The target is a Rieske domain-containing protein from Flavobacteriales.

Target sequence: MLALIFGNLKSFRGWKLLVFFSTIHLLLSNCKASEQHMVPNVVVDELIYLNLPSSAPLQSPGGWIYHPGGFRGLLIYRAFFNGNADDFRAFDRTCPNHVNQSCGRVSVLTDNVMTACECDSALFVLFDGTPAAGNRSQPLRQYRVQFFGNSIRVFN

Starting nanobody, numbered sequentially along the chain: EVQLVESGGGLVQPGGSLTLSCAASGFTFSGYIMAWYRQAPGKKRELVAGINSGSYAAYMDSVKGRFTISRDNAKNSVYLQMNSLRAEDTAVYYCAANSPDSPTKNYWGQGTLVTVSS

Here is the predicted structure of the unmutated complex.
């Protein structure tokens, strides 16, 4: 409970104080960082076994899979084959500019290099989730990866 | 059987124009992302332009302003209008179809050759 001076705002002065605090809140909100990610940070904690048939593409550098989880699904990519967590990239499939639309999901294109938003064809690079070709979106939301040899943990 | 059949390639002078067509069959065309790729001699295949099911297009910087991708869902076809052609546009051009739900349902055409030469 905020300390509203003895916790009582029944007076005429209490009303003006509430209006004052509301105004200050609006002014302070103006400085919020524009770098907040538009894709909601939902709980992600997925254990993915690399030796299963569904994970076979992750046994080669350049391989990728879709996986359940996150806001609109996960996109798991293995960029290198060095045998550590830095081999892997994990992204939310949600297009940052289309969070409120069901089409707001990226799909990996047939070249296995680019992804495209199903809403507007906005392009993102699979390697690092960054926008491409004049796309002015935020990068794809990225998740952390731990590597355990035969499995990875994808989490936030 | 899925087929993507490109046509419209040929020899054209620098500064000229050419329209490529890709006729699709064997899948639900209207739900797929369609794209044009090209492969120049000695180079890797690269994306040129893509178009989603709602006809929103994206272009690589090398062709933006010169090339236009479009689709006609009634004819199951995708097109690439190429204007202001340059020698560096010489390549085999491939139509591609991408499923948003499954990587095993991505398809390539056979390619059509475009040669830009004086």
């Amino acid at each position: 409970m905020l300390a509203l001076i003895f916790g009582n705002l029944k007076s005429f002065r209490g009303w003006k104080l509430l209006v004052f605090f509301s105004t200050i809140h609006l002014l302070l909100s103006n400085c919020k960082a524009s770098e907040q990610h538009m894709v909601p940070n939902v709980v992600v904690d997925e254990l993915i076994y690399l030796n299963l048939p569904s994970s076979a593409p992750l046994q080669s550098p350049g391989g990728w899979i879709y996986h359940p989880g996150g806001f609109r699904g996960l996109l798991i990519y293995r960029a290198f084959f060095n045998g550590n967590a830095d081999d892997f990239r994990a992204f939310d499939r949600t297009c940052p500019n289309h969070v409120n639309q069901s089409c707001g999901r990226v799909s990996v294109l047939t070249d296995n290099v680019m992804t495209a938003c199903e809403c507007d064809s906005a392009l993102f690079v699979l390697f690092d989730g960054t926008p491409a070709a004049g796309n002015r979106s935020q990068p794809l939301r990225q998740y952390r990866v731990q590597f355990f040899g035969n499995s990875i943990r994808v989490f936030n | 059987e899925v087929q993507l059949v490109e046509s419209g390639g040929g020899l054209v002078q620098p500064g000229g124009s050419l329209t490529l067509s890709c006729a699709a069959s064997g899948f639900t065309f209207s739900g797929y992302i369609m794209a044009w790729y090209r492969q120049a001699p000695g180079k890797k295949r690269e994306l040129v332009a893509g178009i989603n099911s709602g006809s929103y297009a994206a272009y690589m910087d090398s062709v933006k302003g010169r090339f236009t991708i479009s689709r006609d869902n009634a004819k199951n076809s995708v097109y690439l209008q190429m204007n202001s052609l340059r020698a560096e546009d010489t390549a085999v051009y491939y139509c591609a179809a991408n499923s948003p739900d499954s990587p095993t349902k991505n398809y390539w055409g056979q390619g059509t050759l475009v040669t830009v030469s004086s």

Nothing here has been measured: both the structures and the effects on binding are computed predictions.

The first round puts serine in place of Tyr107, in the nanobody's CDR3, and the variant underperforms the starting design in silico. The tyrosine only grazes the target's Thr110, yet with serine the nanobody cannot be placed confidently on the target. So light a contact does not explain the result. The starting design remains the parent, on which the next mutation is made.

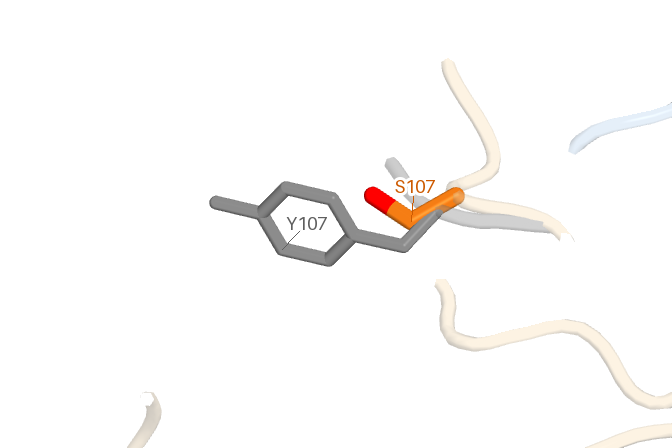
Serine in place of Tyr107, laid onto the parent's pose, with the old side chain gray and the new one orange; target residues, blue in close-ups, are too distant to appear here. Here and below, any dashes link polar atoms that lie close in one sampled model; the discussion ignores those that don't recur across predictions.

With asparagine in place of Tyr56, in CDR2, predicted affinity decreases. In the parent, the tyrosine rests against the target's Asp120 while its backbone hydrogen-bonds to the target's Ser121. Asparagine could in principle keep a backbone bond, but the variant yields no reliable complex in which to check. The mutation is dropped.

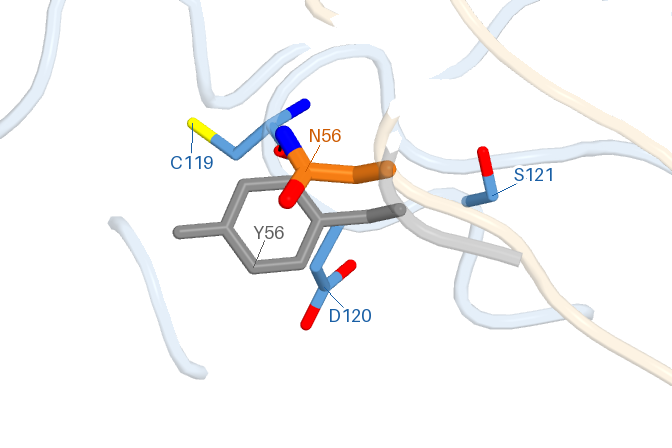
Asparagine in place of Tyr56, with target residues Cys119, Asp120 and Ser121.

Aspartate in place of Asn98, in CDR3, is expected to make a weaker binder. The asparagine hydrogen-bonds to the backbone of the target's Val108 and lies against Leu109 beside it, whereas the variant's binding mode is uncertain. Aspartate has nearly the same shape but carries a charge and lacks the amide's hydrogen-bond donor, either of which may matter here. Asn98 stays.

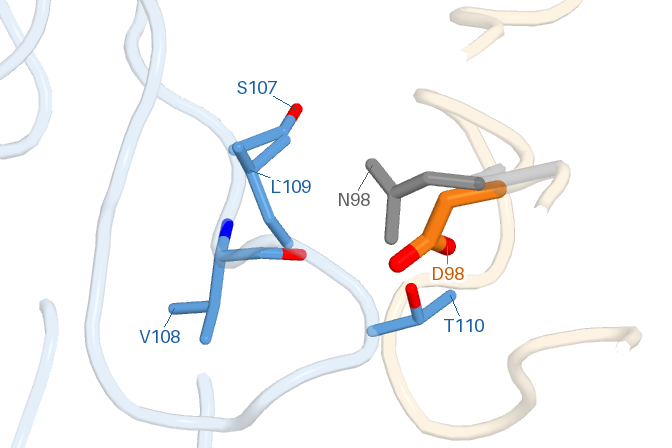
Aspartate in place of Asn98, laid onto the parent's pose, with target residues Ser107 through Thr110.

The next round tries glutamate in place of Asp101, also in CDR3, and the predicted effect is negative. Aspartate forms a salt bridge with the target's Arg105. Glutamate preserves the charge, but no dependable pose emerges, which suggests that the longer side chain fits this loop less well. The parent is unchanged.

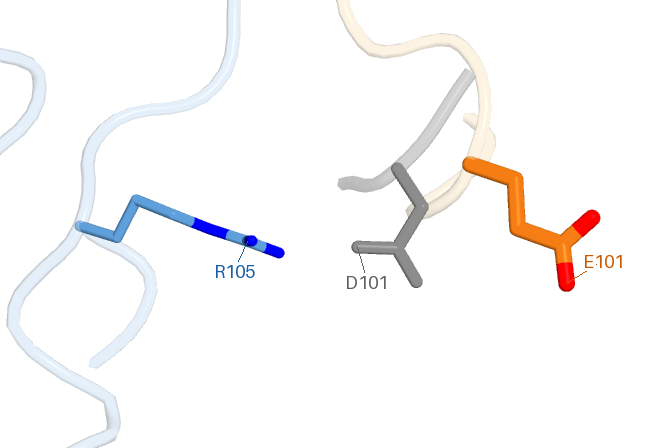
Glutamate in place of Asp101, laid onto the parent's pose, with the target's Arg105.

A variant with glutamate in place of Ala96, at the base of CDR3, is predicted to bind more weakly. The alanine's methyl group sits against the target's Thr110, and after the mutation the complex is poorly defined. A long, charged side chain is probably hard to accommodate in that space, and the alanine is retained.

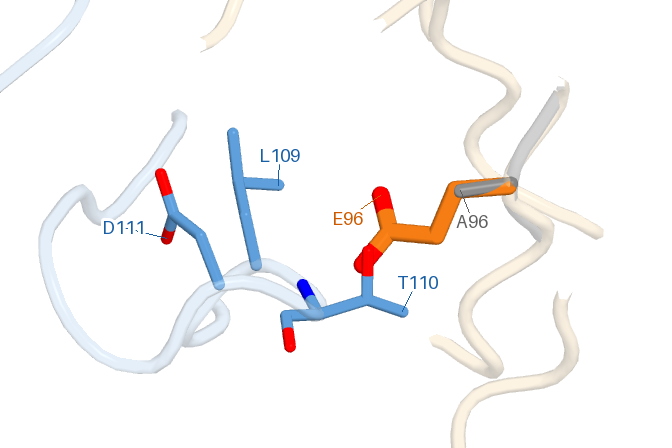
Glutamate in place of Ala96, laid onto the parent's pose, with target residues Leu109, Thr110 and Asp111.

Leucine in place of Asn52, in CDR2, underperforms in silico. The asparagine hydrogen-bonds to the target's backbone at Glu118 and Cys119, and its own backbone bonds to the target's Ser121. Leucine is similar in size but has no polar group to offer that exposed main chain, a likely reason why the variant finds no convincing pose. It is set aside.

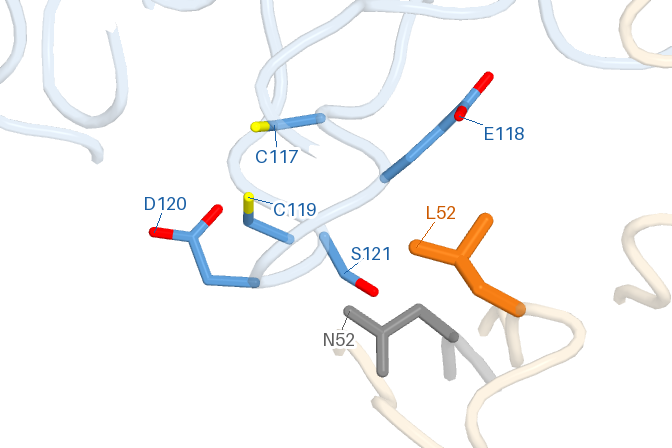
Leucine in place of Asn52, with target residues Cys117 through Ser121.

When CDR2 carries histidine in place of Tyr59, predicted affinity falls. The tyrosine makes only glancing contact with the target's Ala133, too little to explain why the variant's placement becomes unreliable. The ring may instead support the nanobody's own structure. The parent keeps it.

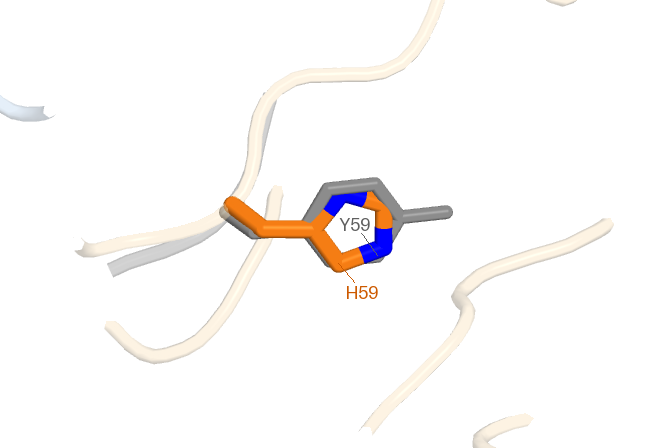
Histidine in place of Tyr59, with no target residue near enough to draw.

Glycine in place of Ala58, the adjacent CDR2 residue, has a negative predicted effect. Alanine nestles against the target's Ser121 and Leu123, while the glycine variant gives no trustworthy arrangement. Removing the methyl group takes away a small packing surface and loosens the backbone, and either could be responsible. The mutation is not kept.

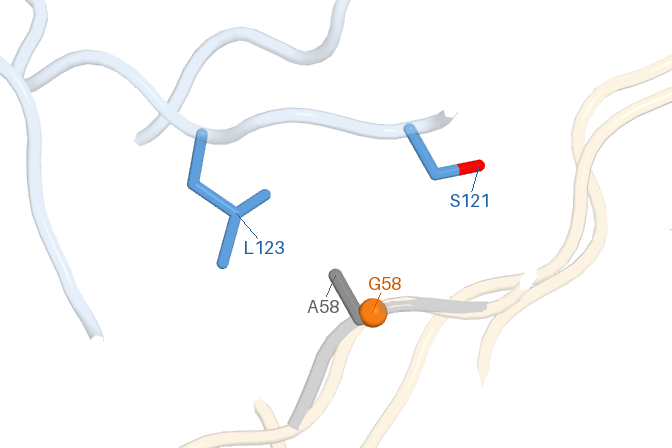
Glycine in place of Ala58, with target residues Ser121 and Leu123.

With isoleucine in place of Pro103, in CDR3, the nanobody is expected to be a weaker binder. The proline lies against the target's Trp64 and Tyr66, a common pairing of proline with aromatic rings. Isoleucine is also nonpolar, but it leaves the pose in doubt, so the ring's shape or its restraint on the loop seems to count. Pro103 remains.

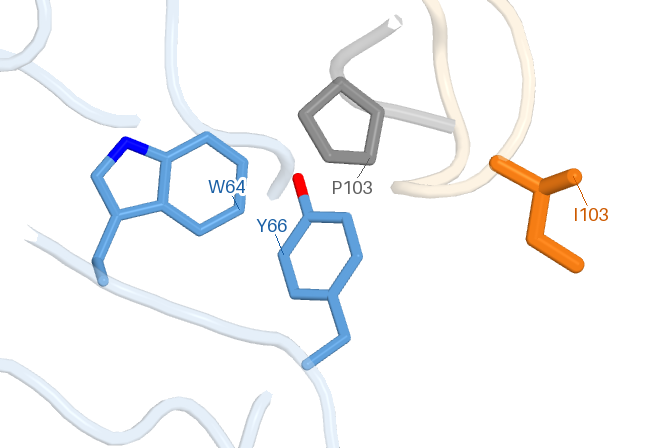
Isoleucine in place of Pro103, laid onto the parent's pose, with target residues Trp64 and Tyr66.

Isoleucine in place of Pro100, in the same loop, lowers predicted affinity. This proline touches the target's Glu118, and its backbone accepts a hydrogen bond from the target's Arg93. The variant's contacts cannot be assigned with confidence. Proline plausibly holds the turn so that its carbonyl faces the arginine, and it stays in the parent.

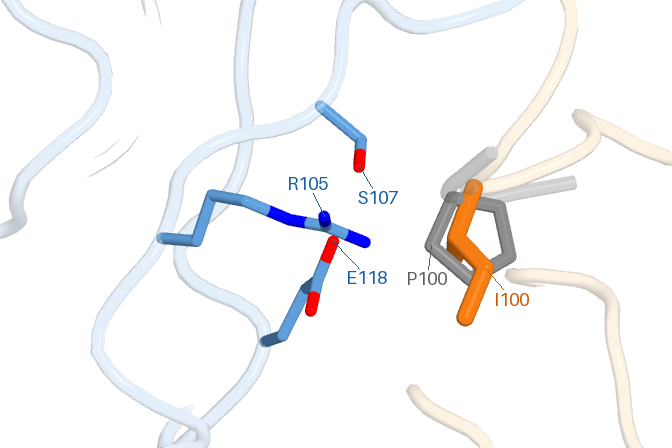
Isoleucine in place of Pro100, with target residues Arg105, Ser107 and Glu118.

Histidine in place of Ile33, in CDR1, gives a design predicted to bind far more tightly. Isoleucine merely brushes the target's Ser107, Leu109 and Glu118, whereas histidine settles against Leu109. The backbone of the nanobody's Ala97 also gains a hydrogen bond to the target's Thr110. A flat, polar ring may suit this spot because it can cover the leucine while tolerating the polar groups around it. This variant becomes the parent.

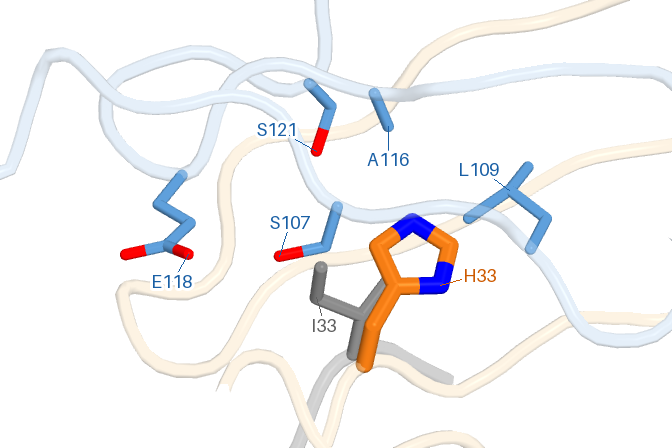
Histidine in place of Ile33, with target residues Ser107, Leu109, Ala116, Glu118 and Ser121.

On the His33 parent, tryptophan in place of Asp101 in CDR3 underperforms by a wide margin in silico. The salt bridge to the target's Arg105 disappears, and the tryptophan finds no lasting partner. The nanobody also shifts, and its Asn106 loses contact with the target's Thr110. The bulky indole appears to disturb the seating of CDR3, and the mutation is discarded.

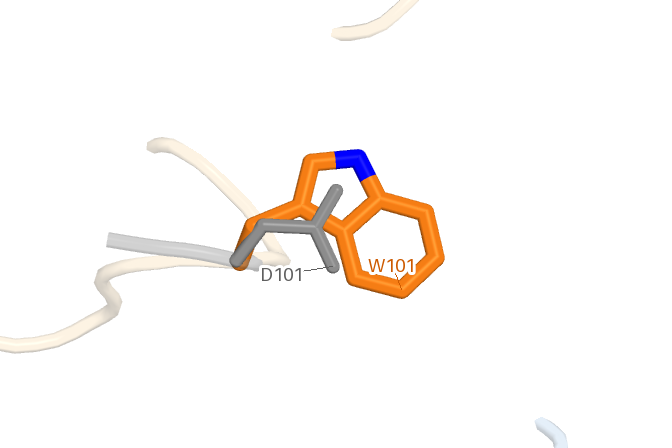
Tryptophan in place of Asp101, with the parent laid onto the new pose and no target residue near enough to draw.

Glycine in place of Asp101 leaves predicted affinity about the same. It too gives up the salt bridge to the target's Arg105 and makes no consistent contact, although the nanobody's Asp61 now meets the target's Ala133. The bridge therefore looks dispensable, or at least replaceable, and the trouble with glutamate and tryptophan more likely comes from their size. With no clear gain, the parent keeps Asp101.

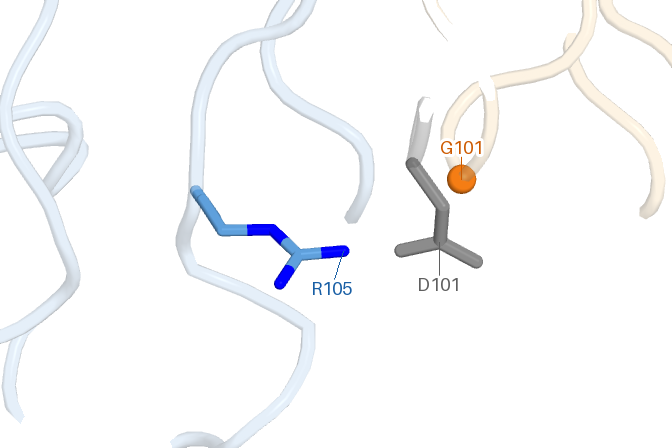
Glycine in place of Asp101, with the target's Arg105.

For valine in place of Tyr59, in CDR2, the predicted effect is negative. The tyrosine's faint touch on the target's Ala133 gives way to no stable contact from valine. The nanobody's Met60 and Asp61 now lean on Ala133, but its framework residue Lys64 loses a hydrogen bond to that alanine's backbone. Together with the histidine result, this suggests that the tyrosine helps position its neighbours, and it is retained.

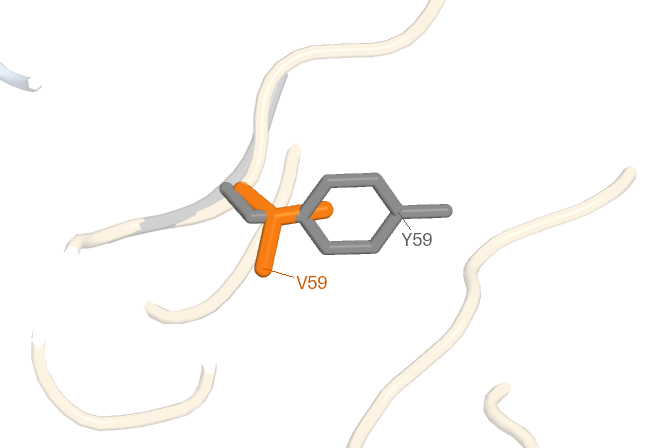
Valine in place of Tyr59, with no target residue within drawing range.

With leucine in place of Ala57, also in CDR2, predicted affinity decreases sharply. The alanine only skims the target's Asp120 and Ser121, and the leucine variant has no well-defined place on the target. Since the nanobody residues on either side both engage Ser121, added bulk here may push the whole segment out of position. Ala57 stays.

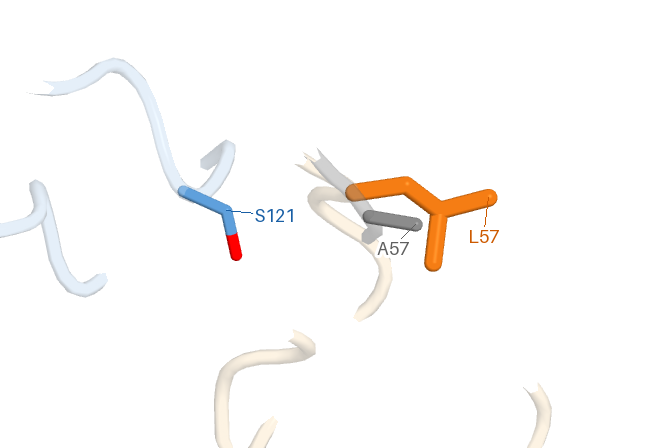
Leucine in place of Ala57, laid onto the parent's pose, with the target's Ser121.

Glycine in place of Tyr56, one position earlier in CDR2, outperforms the parent in silico. The ring's contact with the target's Asp120 is gone, but the backbone hydrogen bond to the target's Ser121 survives, and the nanobody's His33 now also reaches the target's Ala116. Asparagine underperforms here, albeit on the earlier parent, so simply shrinking the side chain seems insufficient. Glycine's backbone freedom may let the loops sit closer. The new parent carries His33 and Gly56.

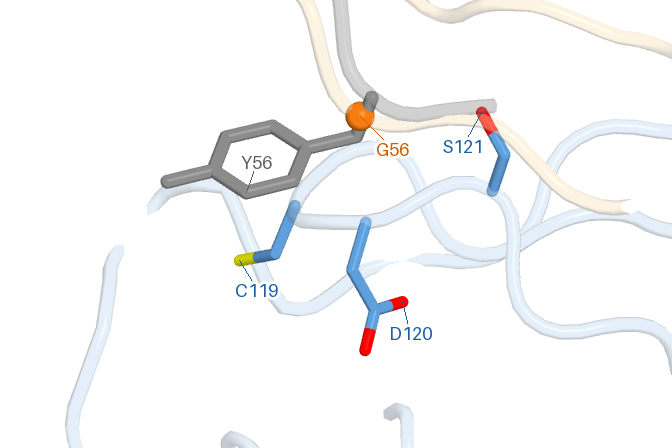
Glycine in place of Tyr56, with target residues Cys119, Asp120 and Ser121.

Threonine in place of Ala96, in CDR3, is expected to give a much weaker binder. Alanine fits against the target's Thr110, but the new threonine holds no regular contact. The pose changes, and the nanobody's Ala58 comes away from the target's Leu123. As with glutamate, the likely cause is that this position has little room beyond a methyl group. The mutation is rejected.

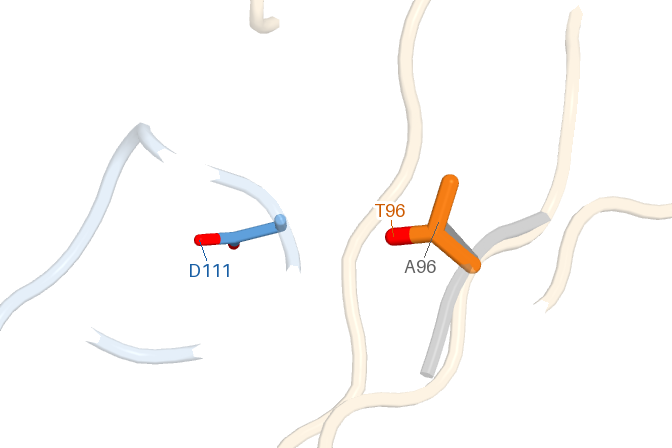
Threonine in place of Ala96, with the parent laid onto the new pose and the target's Asp111 drawn.

With valine in place of His33, in CDR1, the nanobody is predicted to bind far more weakly. Histidine covers the target's Leu109 and Ala116, while valine produces no credible complex. Like the original isoleucine, valine is aliphatic and branches close to the backbone, and it probably lacks the reach and flat face that this patch favours. His33 is kept.

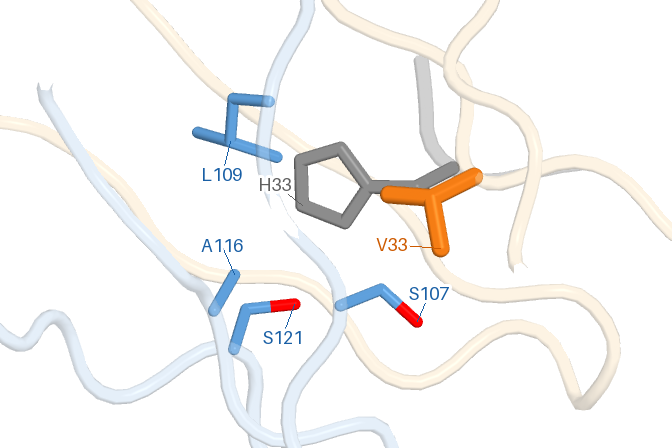
Valine in place of His33, with target residues Ser107, Leu109, Ala116 and Ser121.

The best design overall has histidine in place of Ile33 and glycine in place of Tyr56. It is predicted to bind far more tightly than the starting nanobody, and its interface is modelled with confidence.

Final sequence: EVQLVESGGGLVQPGGSLTLSCAASGFTFSGYHMAWYRQAPGKKRELVAGINSGSGAAYMDSVKGRFTISRDNAKNSVYLQMNSLRAEDTAVYYCAANSPDSPTKNYWGQGTLVTVSS

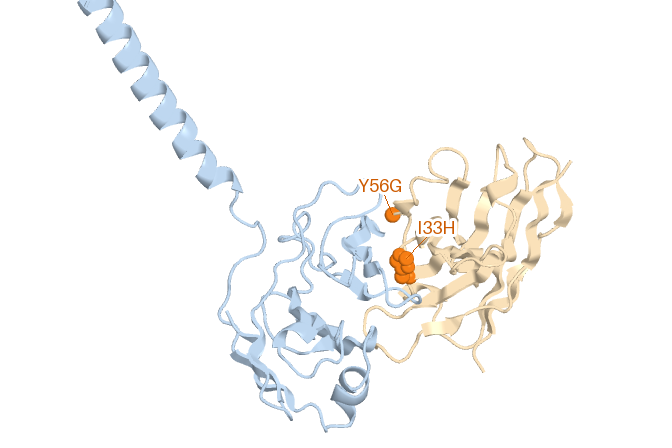
The whole final complex, with the target pale blue, the nanobody pale orange and the mutated positions 33 and 56 as orange spheres.

The predictions favour a binder that covers the target's Leu109 and Thr110 and hydrogen-bonds to the exposed backbone nearby. Histidine is the best residue tried at nanobody position 33, where it lies on the target's Leu109 and Ala116. Neutral amides suit nanobody positions 52 and 98, which bond to the target's main chain, and prolines suit 100 and 103, the latter against the target's Trp64 and Tyr66. Position 56 binds through its backbone and does best as glycine. The nanobody's Tyr37, Leu47, Lys64, Ala97, Asn106 and Trp108 complete the modelled interface, though no round tests them.

The predictions also favour keeping the nanobody's alanines at 57, 58 and 96, avoiding larger side chains at 57 and 96 and the loss of the methyl at 58. Position 101 accepts aspartate or glycine, with small size apparently mattering more than charge. The nanobody's Tyr59 and Tyr107 are best left in place: they have little direct contact with the target, yet every replacement tried lowers predicted affinity.